# Redesigning a minibinder for NAD kinase

The target is NAD kinase from Eubacteriales: MRFGFVINEEKDPGYVFSKRAAEVVCSKGGSVVFDTACRGSVLEGISGVSFGSYSDCDILFSLGGDGTFLRTAHIHHDGKIPLIGVNLGTIGFLTEIHKDNFEDAVDRLLAGKYTLEKRTQLDVTLLSEDGRIKEHGVCLNDAVIARGANLHVVSLDLLIDHDHVERLSGDGVILSTATGCTAYCLAAGGPIVKPDLDIFMVTPICPHTLHKRTYIVSGDSTVEIIIERFSEPPIISLDGRPNIELAYHDRILLKKSEQDVIVAKLGYENFYQTVRQKIRARGSFYEDGEK

The starting binder: SIYGSFFASPGGYFDDDEDLKKFLRKHAPDLSDDEIDELVDNPTPDQFLQLKVRLVQITAALEREAKRKGIGPDDFYRYYFN

In silico complex, binder last:
């Protein structure tokens, strides 16, 4: 079994964990691939390690946190190779393995003792008023449309399945997958959602309407946003990638991507347990008699 | 915090609160260390949303700088987010 390692170097200075992790894999009869940028490091001294493309890997490890996992999905995932996240720091929603259970995780993976979970992605097409494609991208979490630097609101038209639903006025809108429910959408008042559901959510950001409501739609739905009014050009951001400036009457078309992200699951983490742990770590829940 | 962890994760480039604080110290010189700590460690929902807008603004400014320096999209994250 051939494992690709995608490393957040700031979370693993000197490749201390990555070196040990590669030694564990290779000692168990696996092989490890690192990016070519890792050549000339302490990783070269390990029998069974190579440097190059991840295209022939059976599994990709992201070594970092949720951000490293998203980058791995965006840059290195081909829609076929399963991803699994190793948490090198704070508890995340996309990582499943901790440093102290990594060896057991490798044993399970080599034994075929894992399941695959599909994560729906957003396909996003940005069109100018004349129909020219300005940008195309895919999101695992969300596409965020937001006002620029000034204090003035933006005005957007929302369409779902070609029906005009409403005009949104405020700071913007978040279009999220179920996986993205724990990202920006959560802070904007969106619901907690089982991450493998085939749905999309439309959550207004600080709307000037009477109330803030999230629209939940089928993964088979099409969502369209039309840019109607602004004083400074708003932006769209796809999974936190570099912003794209929007123009008057630009159209953003959102639908289910043909390419899912495939996540390998070992059963170490329960999504709702992670949500509970993060709420408790915030300190907003305090149980009597707990020490 | 739950918001802190999501903010470190939303949009894919911060693994935790410390990465976000490092980025803000480097690219938002108008914010003091105390202001950054307040915005990151335990923001209200409104503060979290405003910080996301601020990150969008910072990133847009860095993109303009990258264009002037000839830094391509593939290198942008390595150059500015490390």
């Amino acid at each position: 079994m051939r494992f690709g390692f995608v490393i957040n170097e700031e979370k693993d200075p000197g490749y201390v964990f990555s070196k040990r992790a590669a030694e564990v894999v290779c000692s168990k009869g696996g092989s490890v691939v690192f990016d070519t940028a890792c050549r000339g490091s302490v990783l070269e001294g390990i029998s069974g390690v190579s440097f190059g493309s991840y295209s022939d890997c059976d599994i990709l490890f992201s070594l970092g946190g949720d951000g490293t996992f998203l980058r791995t999905a965006h840059i290195h995932h081909d829609g076929k190779i399963p991803l699994i996240g190793v948490n090198l720091g704070t508890i995340g929603f996309l990582t499943e393995i901790h440093k102290d259970n990594f060896e057991d995780a490798v044993d399970r993976l080599l034994a075929g003792k894992y399941t695959l979970e599909k994560r729906t992605q957003l396909d996003v097409t940005l069109l100018s008023e004349d129909g020219r494609i300005k940008e195309h991208g895919v999101c695992l979490n969300d596409a965020v449309i937001a006002r620029g630097a000034n204090l003035h609101v933006v005005s957007l038209d929302l369409l779902i399945d070609h029906d005009h639903v409403e005009r949104l006025s405020g700071d913007g809108v978040i279009l999220s997958t179920a996986t993205g429910c724990t990202a920006y959408c959560l802070a904007a008042g969106g619901p907690i959602v089982k991450p493998d559901l085939d749905i999309f959510m439309v959550t207004p950001i600080c709307p000037h309407t009477l109330h803030k409501r999230t629209y939940i739609v089928s993964g088979d739905s099409t969502v369209e946003i039309i840019i109607e009014r602004f004083s400074e050009p708003p932006i769209i951001s796809l999974d936190g990638r570099p912003n794209i400036e929007l123009a008057y009457h630009d159209r953003i078309l959102l639908k289910k991507s043909e390419q899912d992200v495939i996540v390998a699951k070992l059963g170490y983490e329960n999504f709702y347990q992670t949500v509970r742990q993060k709420i408790r770590a915030r300190g907003s829940f305090y149980e009597d008699g707990e020490k | 915090s739950i918001y802190g962890s999501f903010f470190a994760s939303p949009g894919g480039y911060f693994d935790d609160d410390e990465d976000l604080k490092k980025f803000l110290r480097k690219h938002a010189p108008d914010l003091s260390d105390d202001e950054i700590d307040e915005l990151v460690d335990n923001p209200t929902p409104d503060q979290f949303l405003q910080l996301k807008v601020r990150l969008v603004q910072i990133t847009a400014a860095l993109e303009r700088e990258a264009k002037r320096k000839g830094i391509g999209p593939d290198d942008f994250y390595r150059y500015y987010f490390n």

Every structure and binding effect here comes from computation rather than measurement.

## The binder's first loop and helices 4 and 5

Would a candidate with Glu63 to Trp and Pro73 to Glu be preferred over the starting binder?

Prediction: No, neither binds better. Glu73 gains a hydrogen bond to target His74 and a salt bridge to target Arg241. Trp63 still rests on target Pro242 but loses the glutamate's hydrogen bond to target Asn243, so gains and losses may cancel.

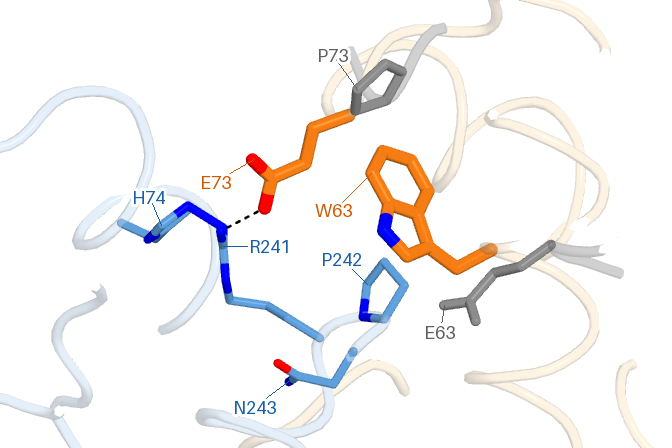
Glu63 to Trp and Pro73 to Glu, with old side chains gray, new ones orange, and target His74, Arg241, Pro242 and Asn243 blue. Dashes in these pictures mark polar contacts in a single prediction; the text counts only contacts that most of the models share.

Which binds more tightly, the starting binder or a candidate with Gly12 to Met and Glu63 to Trp?

Prediction: The candidate, which becomes the current lead. Where glycine made little contact, Met12 lies against target Leu70, Arg71, His74 and Arg241, and its backbone hydrogen-bonds to target Arg71 and Asp239. Trp63 behaves as before. Filling this patch plausibly helps, though neither mutation is tested alone.

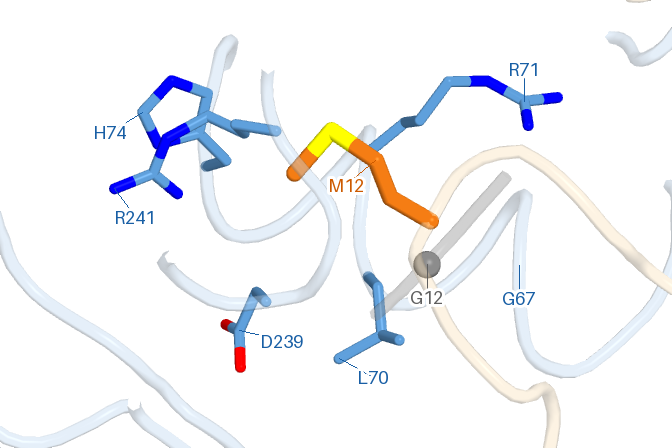
Gly12 to Met, beside target Leu70, Arg71, His74 and Arg241.

Is Tyr13 to Pro worth synthesizing for tighter binding?

Prediction: No, it probably binds worse than the current lead. Tyrosine's packing against target Arg71, Arg241 and Pro242 disappears, the binder shifts, and Met12 loses target Arg71. Proline may also distort the loop.

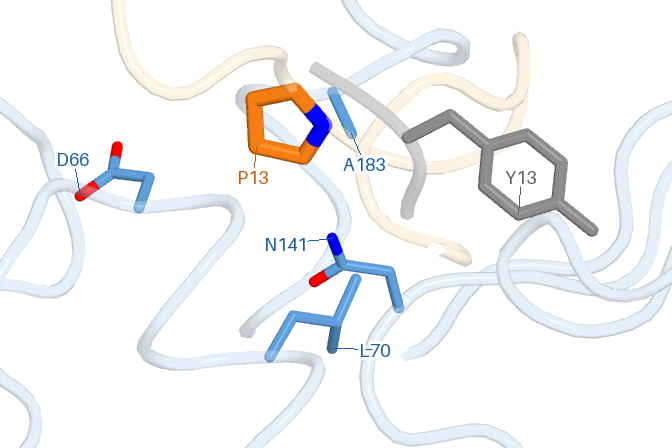
Tyr13 to Pro near target Asp66 and Leu70, with the old binder overlaid on the new pose.

## Helices 1 to 4 and the binder's acidic patch

Does binding drop with Asp41 to Pro and Lys52 to Arg?

Prediction: No, it holds steady, and the current lead stays. Position 41 reaches target Arg282 through a backbone hydrogen bond that proline retains. Arg52, long and positive like lysine, still leans on target Tyr184.

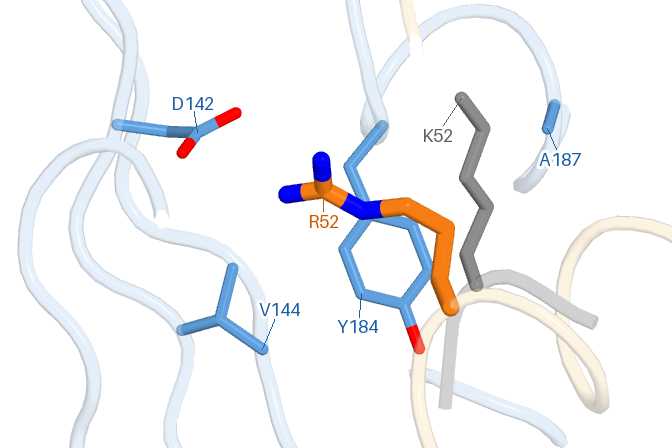
Lys52 to Arg, beside target Tyr184 and Ala187.

Is binding preserved, improved or reduced following Asp16 to Asn and Phe48 to Asp?

Prediction: Reduced. In the current lead, Asp16 forms a salt bridge with target Lys11, and Phe48 covers target Ala187. The candidate cannot be placed reliably, so its contacts are unknown. Removing the first charge or adding one beside a nonpolar surface could each hurt.

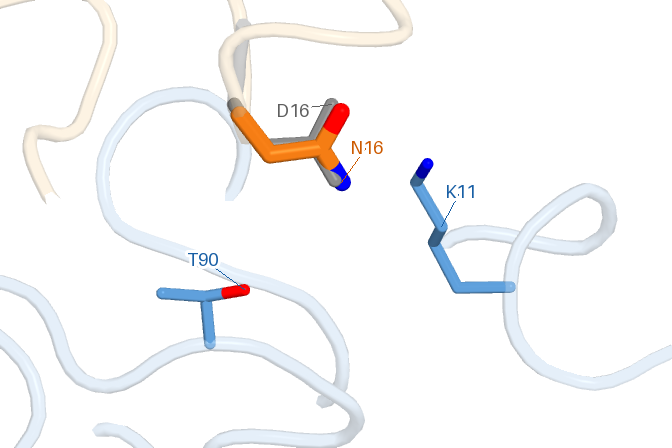
Asp16 to Asn, with target Lys11 and Thr90.

Would Tyr3 to Ile with Asp19 to Trp be preferred over the current lead?

Prediction: No, the current lead binds far better. Tyr3 has no lasting target contact there, while Asp19 also pairs with target Lys11. Tryptophan cannot form that salt bridge, but without a dependable model of the complex, the explanation stays tentative.

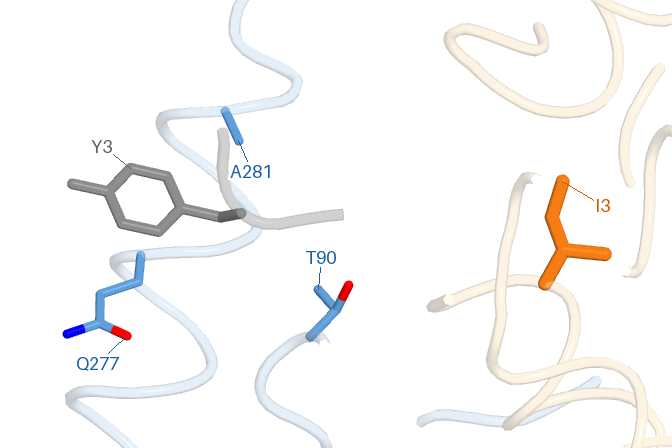
Tyr3 to Ile near target Thr90, Gln277 and Ala281, with the candidate overlaid on the earlier pose.

## Along the face of helix 4

Compare Val53 to Leu with the current lead: which binds more tightly?

Prediction: The candidate, by a wide margin, and it becomes the current lead. Valine touches target Ile205, whereas leucine reaches target Asp171 and makes a backbone hydrogen bond to target Tyr184. The longer side chain may seat the helix better.

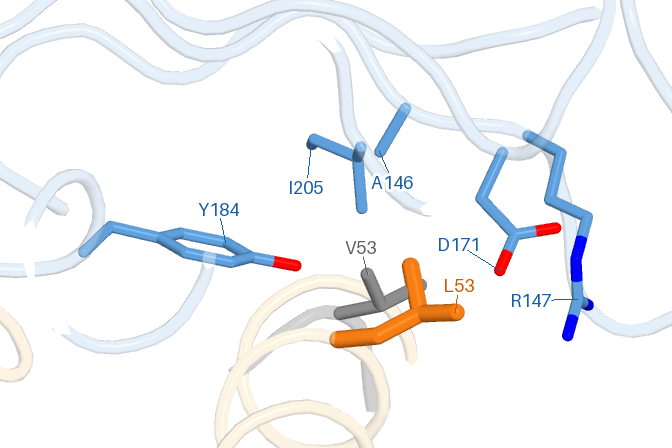
Val53 to Leu, among target Asp171, Tyr184 and Ile205.

If the goal is tighter binding, is Leu49 to Phe worth making?

Prediction: No, it probably binds far worse. Both side chains meet target Ala187, Ala188 and Cys206, but with phenylalanine the binder shifts and Met12 loses contacts with target Leu70 and Arg71. The ring seems too bulky for this spot.

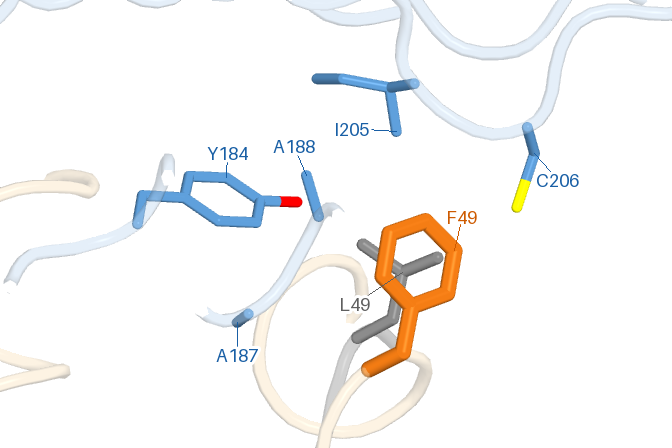
Leu49 to Phe, beside target Ala187, Ala188 and Cys206.

Does binding fall with Ala60 to Val and Tyr77 to Gln?

Prediction: Yes, sharply. Ala60 fits against target Ile235 and Asn243, which valine only grazes, and Gln77 gives up tyrosine's contact with target Arg71. The binder moves, loosening Met12. Crowding at 60 or the missing ring at 77 could be responsible.

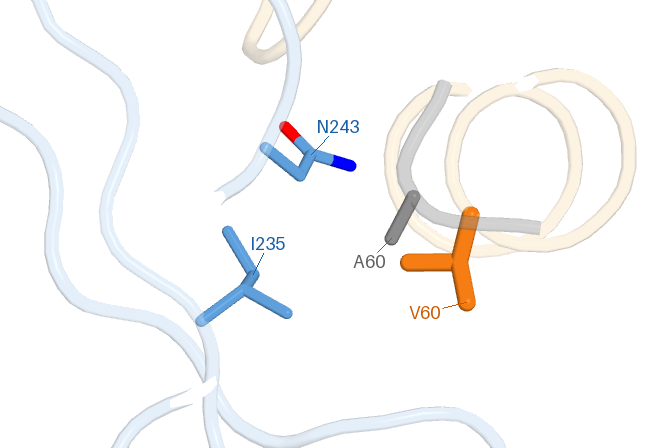
Ala60 to Val, beside target Ile235 and Asn243.

## In and around the first loop

Do Phe7 to Leu and Asp16 to Ser preserve, improve or reduce binding?

Prediction: They greatly reduce it. Neither side chain at 7 holds a target contact, while Ser16 replaces the salt bridge to target Lys11 with a hydrogen bond. Met12 also loses target Arg71. The charge may matter, though Phe7 could be supporting the binder's own fold.

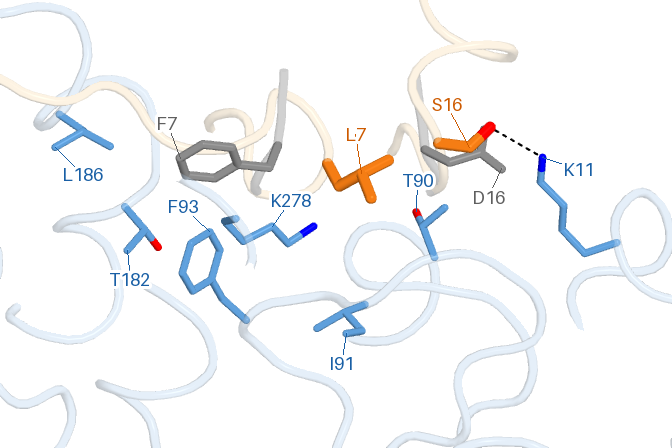
Phe7 to Leu and Asp16 to Ser, with target Lys11, Phe93 and Leu186.

Would Ser5 to Ala with Ile58 to Leu be preferred for engaging the target?

Prediction: Yes, it binds better and becomes the current lead. Ala5 loses serine's hydrogen bond to the backbone of target Lys278, and position 58 has no consistent target contact before or after. Binder Asp41 gains a backbone hydrogen bond to target Arg282, but the contacts do not clearly explain the improvement.

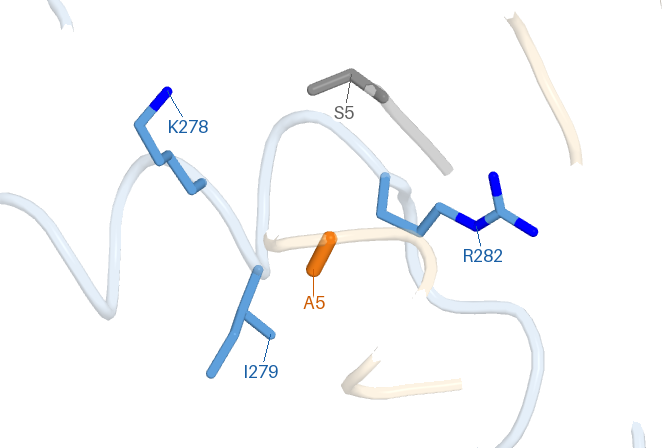
Ser5 to Ala near target Lys278, Ile279 and Arg282, with the old binder overlaid on the new pose.

Which binds more tightly, the current lead or a candidate with Gly11 to Asn and Tyr77 to Glu?

Prediction: Neither, so the current lead stays. Position 11 only brushes the target in both. Glu77 remains against target Arg71, and its salt bridge may compensate for tyrosine's lost hydrogen bond.

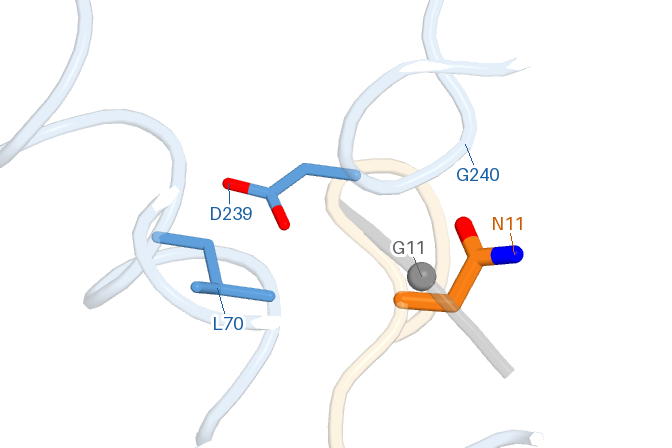
Gly11 to Asn, near target Leu70, Asp239 and Gly240.

Is a candidate with Ser9 to Asn and Tyr13 to Lys worth synthesizing?

Prediction: No, it probably binds far worse. Position 9 makes little contact either way. Lys13 loses tyrosine's packing against target Arg241 and Pro242, and binder Tyr77 lets go of target Arg71. A positive charge may be unwelcome near these arginines, although Asn9 could contribute.

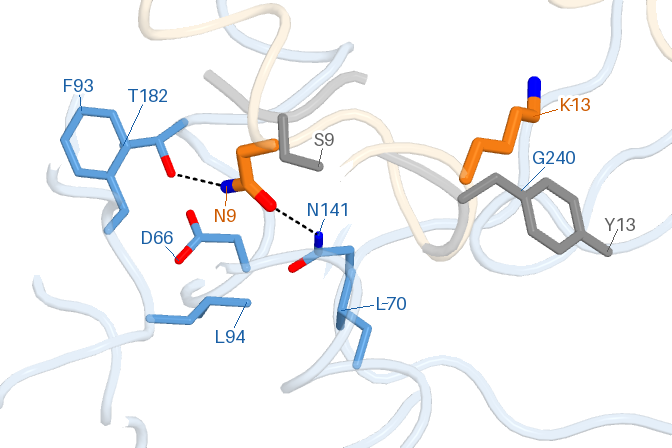
Ser9 to Asn and Tyr13 to Lys, with target Asp66, Asn141, Thr182 and Gly240.

## Helix 4 near target Arg147 and Tyr184

Does binding drop with Asp19 to Ala and Leu53 to His?

Prediction: Yes, steeply. Ala19 loses the salt bridge to target Lys11. His53 hydrogen-bonds to target Arg147 but abandons leucine's contacts with target Asp171 and Tyr184, and Met12 loosens too. Either mutation could account for the drop.

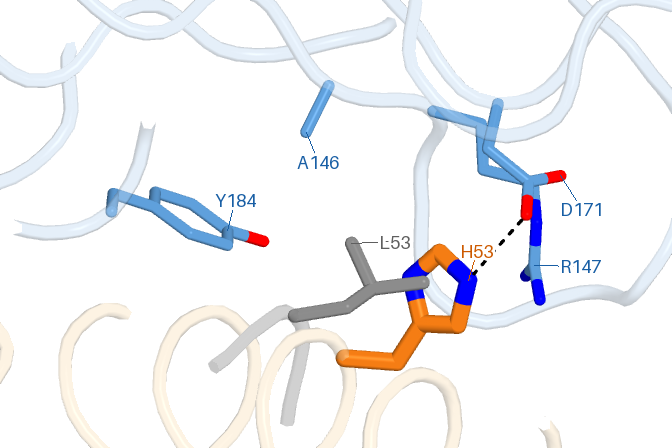
Leu53 to His, among target Arg147, Asp171 and Tyr184.

Is binding preserved, improved or reduced following Lys52 to Val and Gln57 to Tyr?

Prediction: Greatly reduced. Val52 still touches target Tyr184 and Ala187. Tyr57 trades glutamine's hydrogen bonds to the backbone of target Arg147 and Gly148 for broader packing and a different bond to that arginine. Binder Leu53 loses target Asp171 and Tyr184, suggesting that the bulky ring, or valine's poor fit in helices, unsettles helix 4.

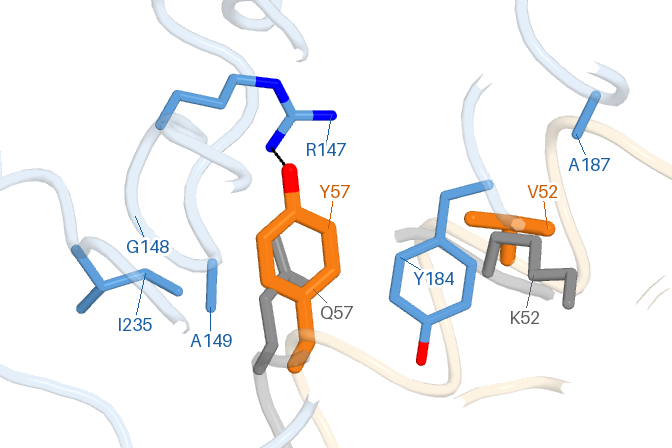
Lys52 to Val and Gln57 to Tyr, with target Arg147, Gly148, Tyr184 and Ala187.

## The whole interface

The best design carries Ser5 to Ala, Gly12 to Met, Val53 to Leu, Ile58 to Leu and Glu63 to Trp, and is predicted to bind far better than the start.

Its sequence: SIYGAFFASPGMYFDDDEDLKKFLRKHAPDLSDDEIDELVDNPTPDQFLQLKLRLVQLTAALWREAKRKGIGPDDFYRYYFN

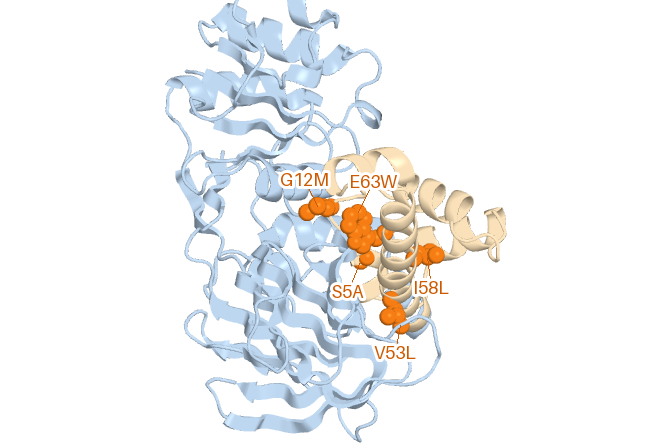
The final complex, with the target pale blue, the binder pale orange and mutated side chains as orange spheres.

The predictions favor a binder that grips with both its first loop and helix 4. In the loop, they favor a long, flexible hydrophobe at 12 and an aromatic ring at 13, with acids at 16 and nearby 19 facing target Lys11. Binder Phe6 and Asp15 also supply packing and hydrogen bonds, respectively, but are never varied.

On helix 4, the clearest predicted preferences are leucine at 49 and 53, each supported by a single mutation. Paired mutations suggest, less firmly, a nonpolar residue at 48, a long positive one at 52, glutamine at 57 and a small one at 60. On helix 5, position 77 appears to need a partner for target Arg71, such as tyrosine or glutamate.

The predictions argue against proline or lysine at 13, an aromatic ring at 49, and removing the acids near target Lys11. Many candidates predicted to be weaker also pull Met12 away from target Arg71, even when the mutation lies elsewhere, so each change is best judged across the whole interface.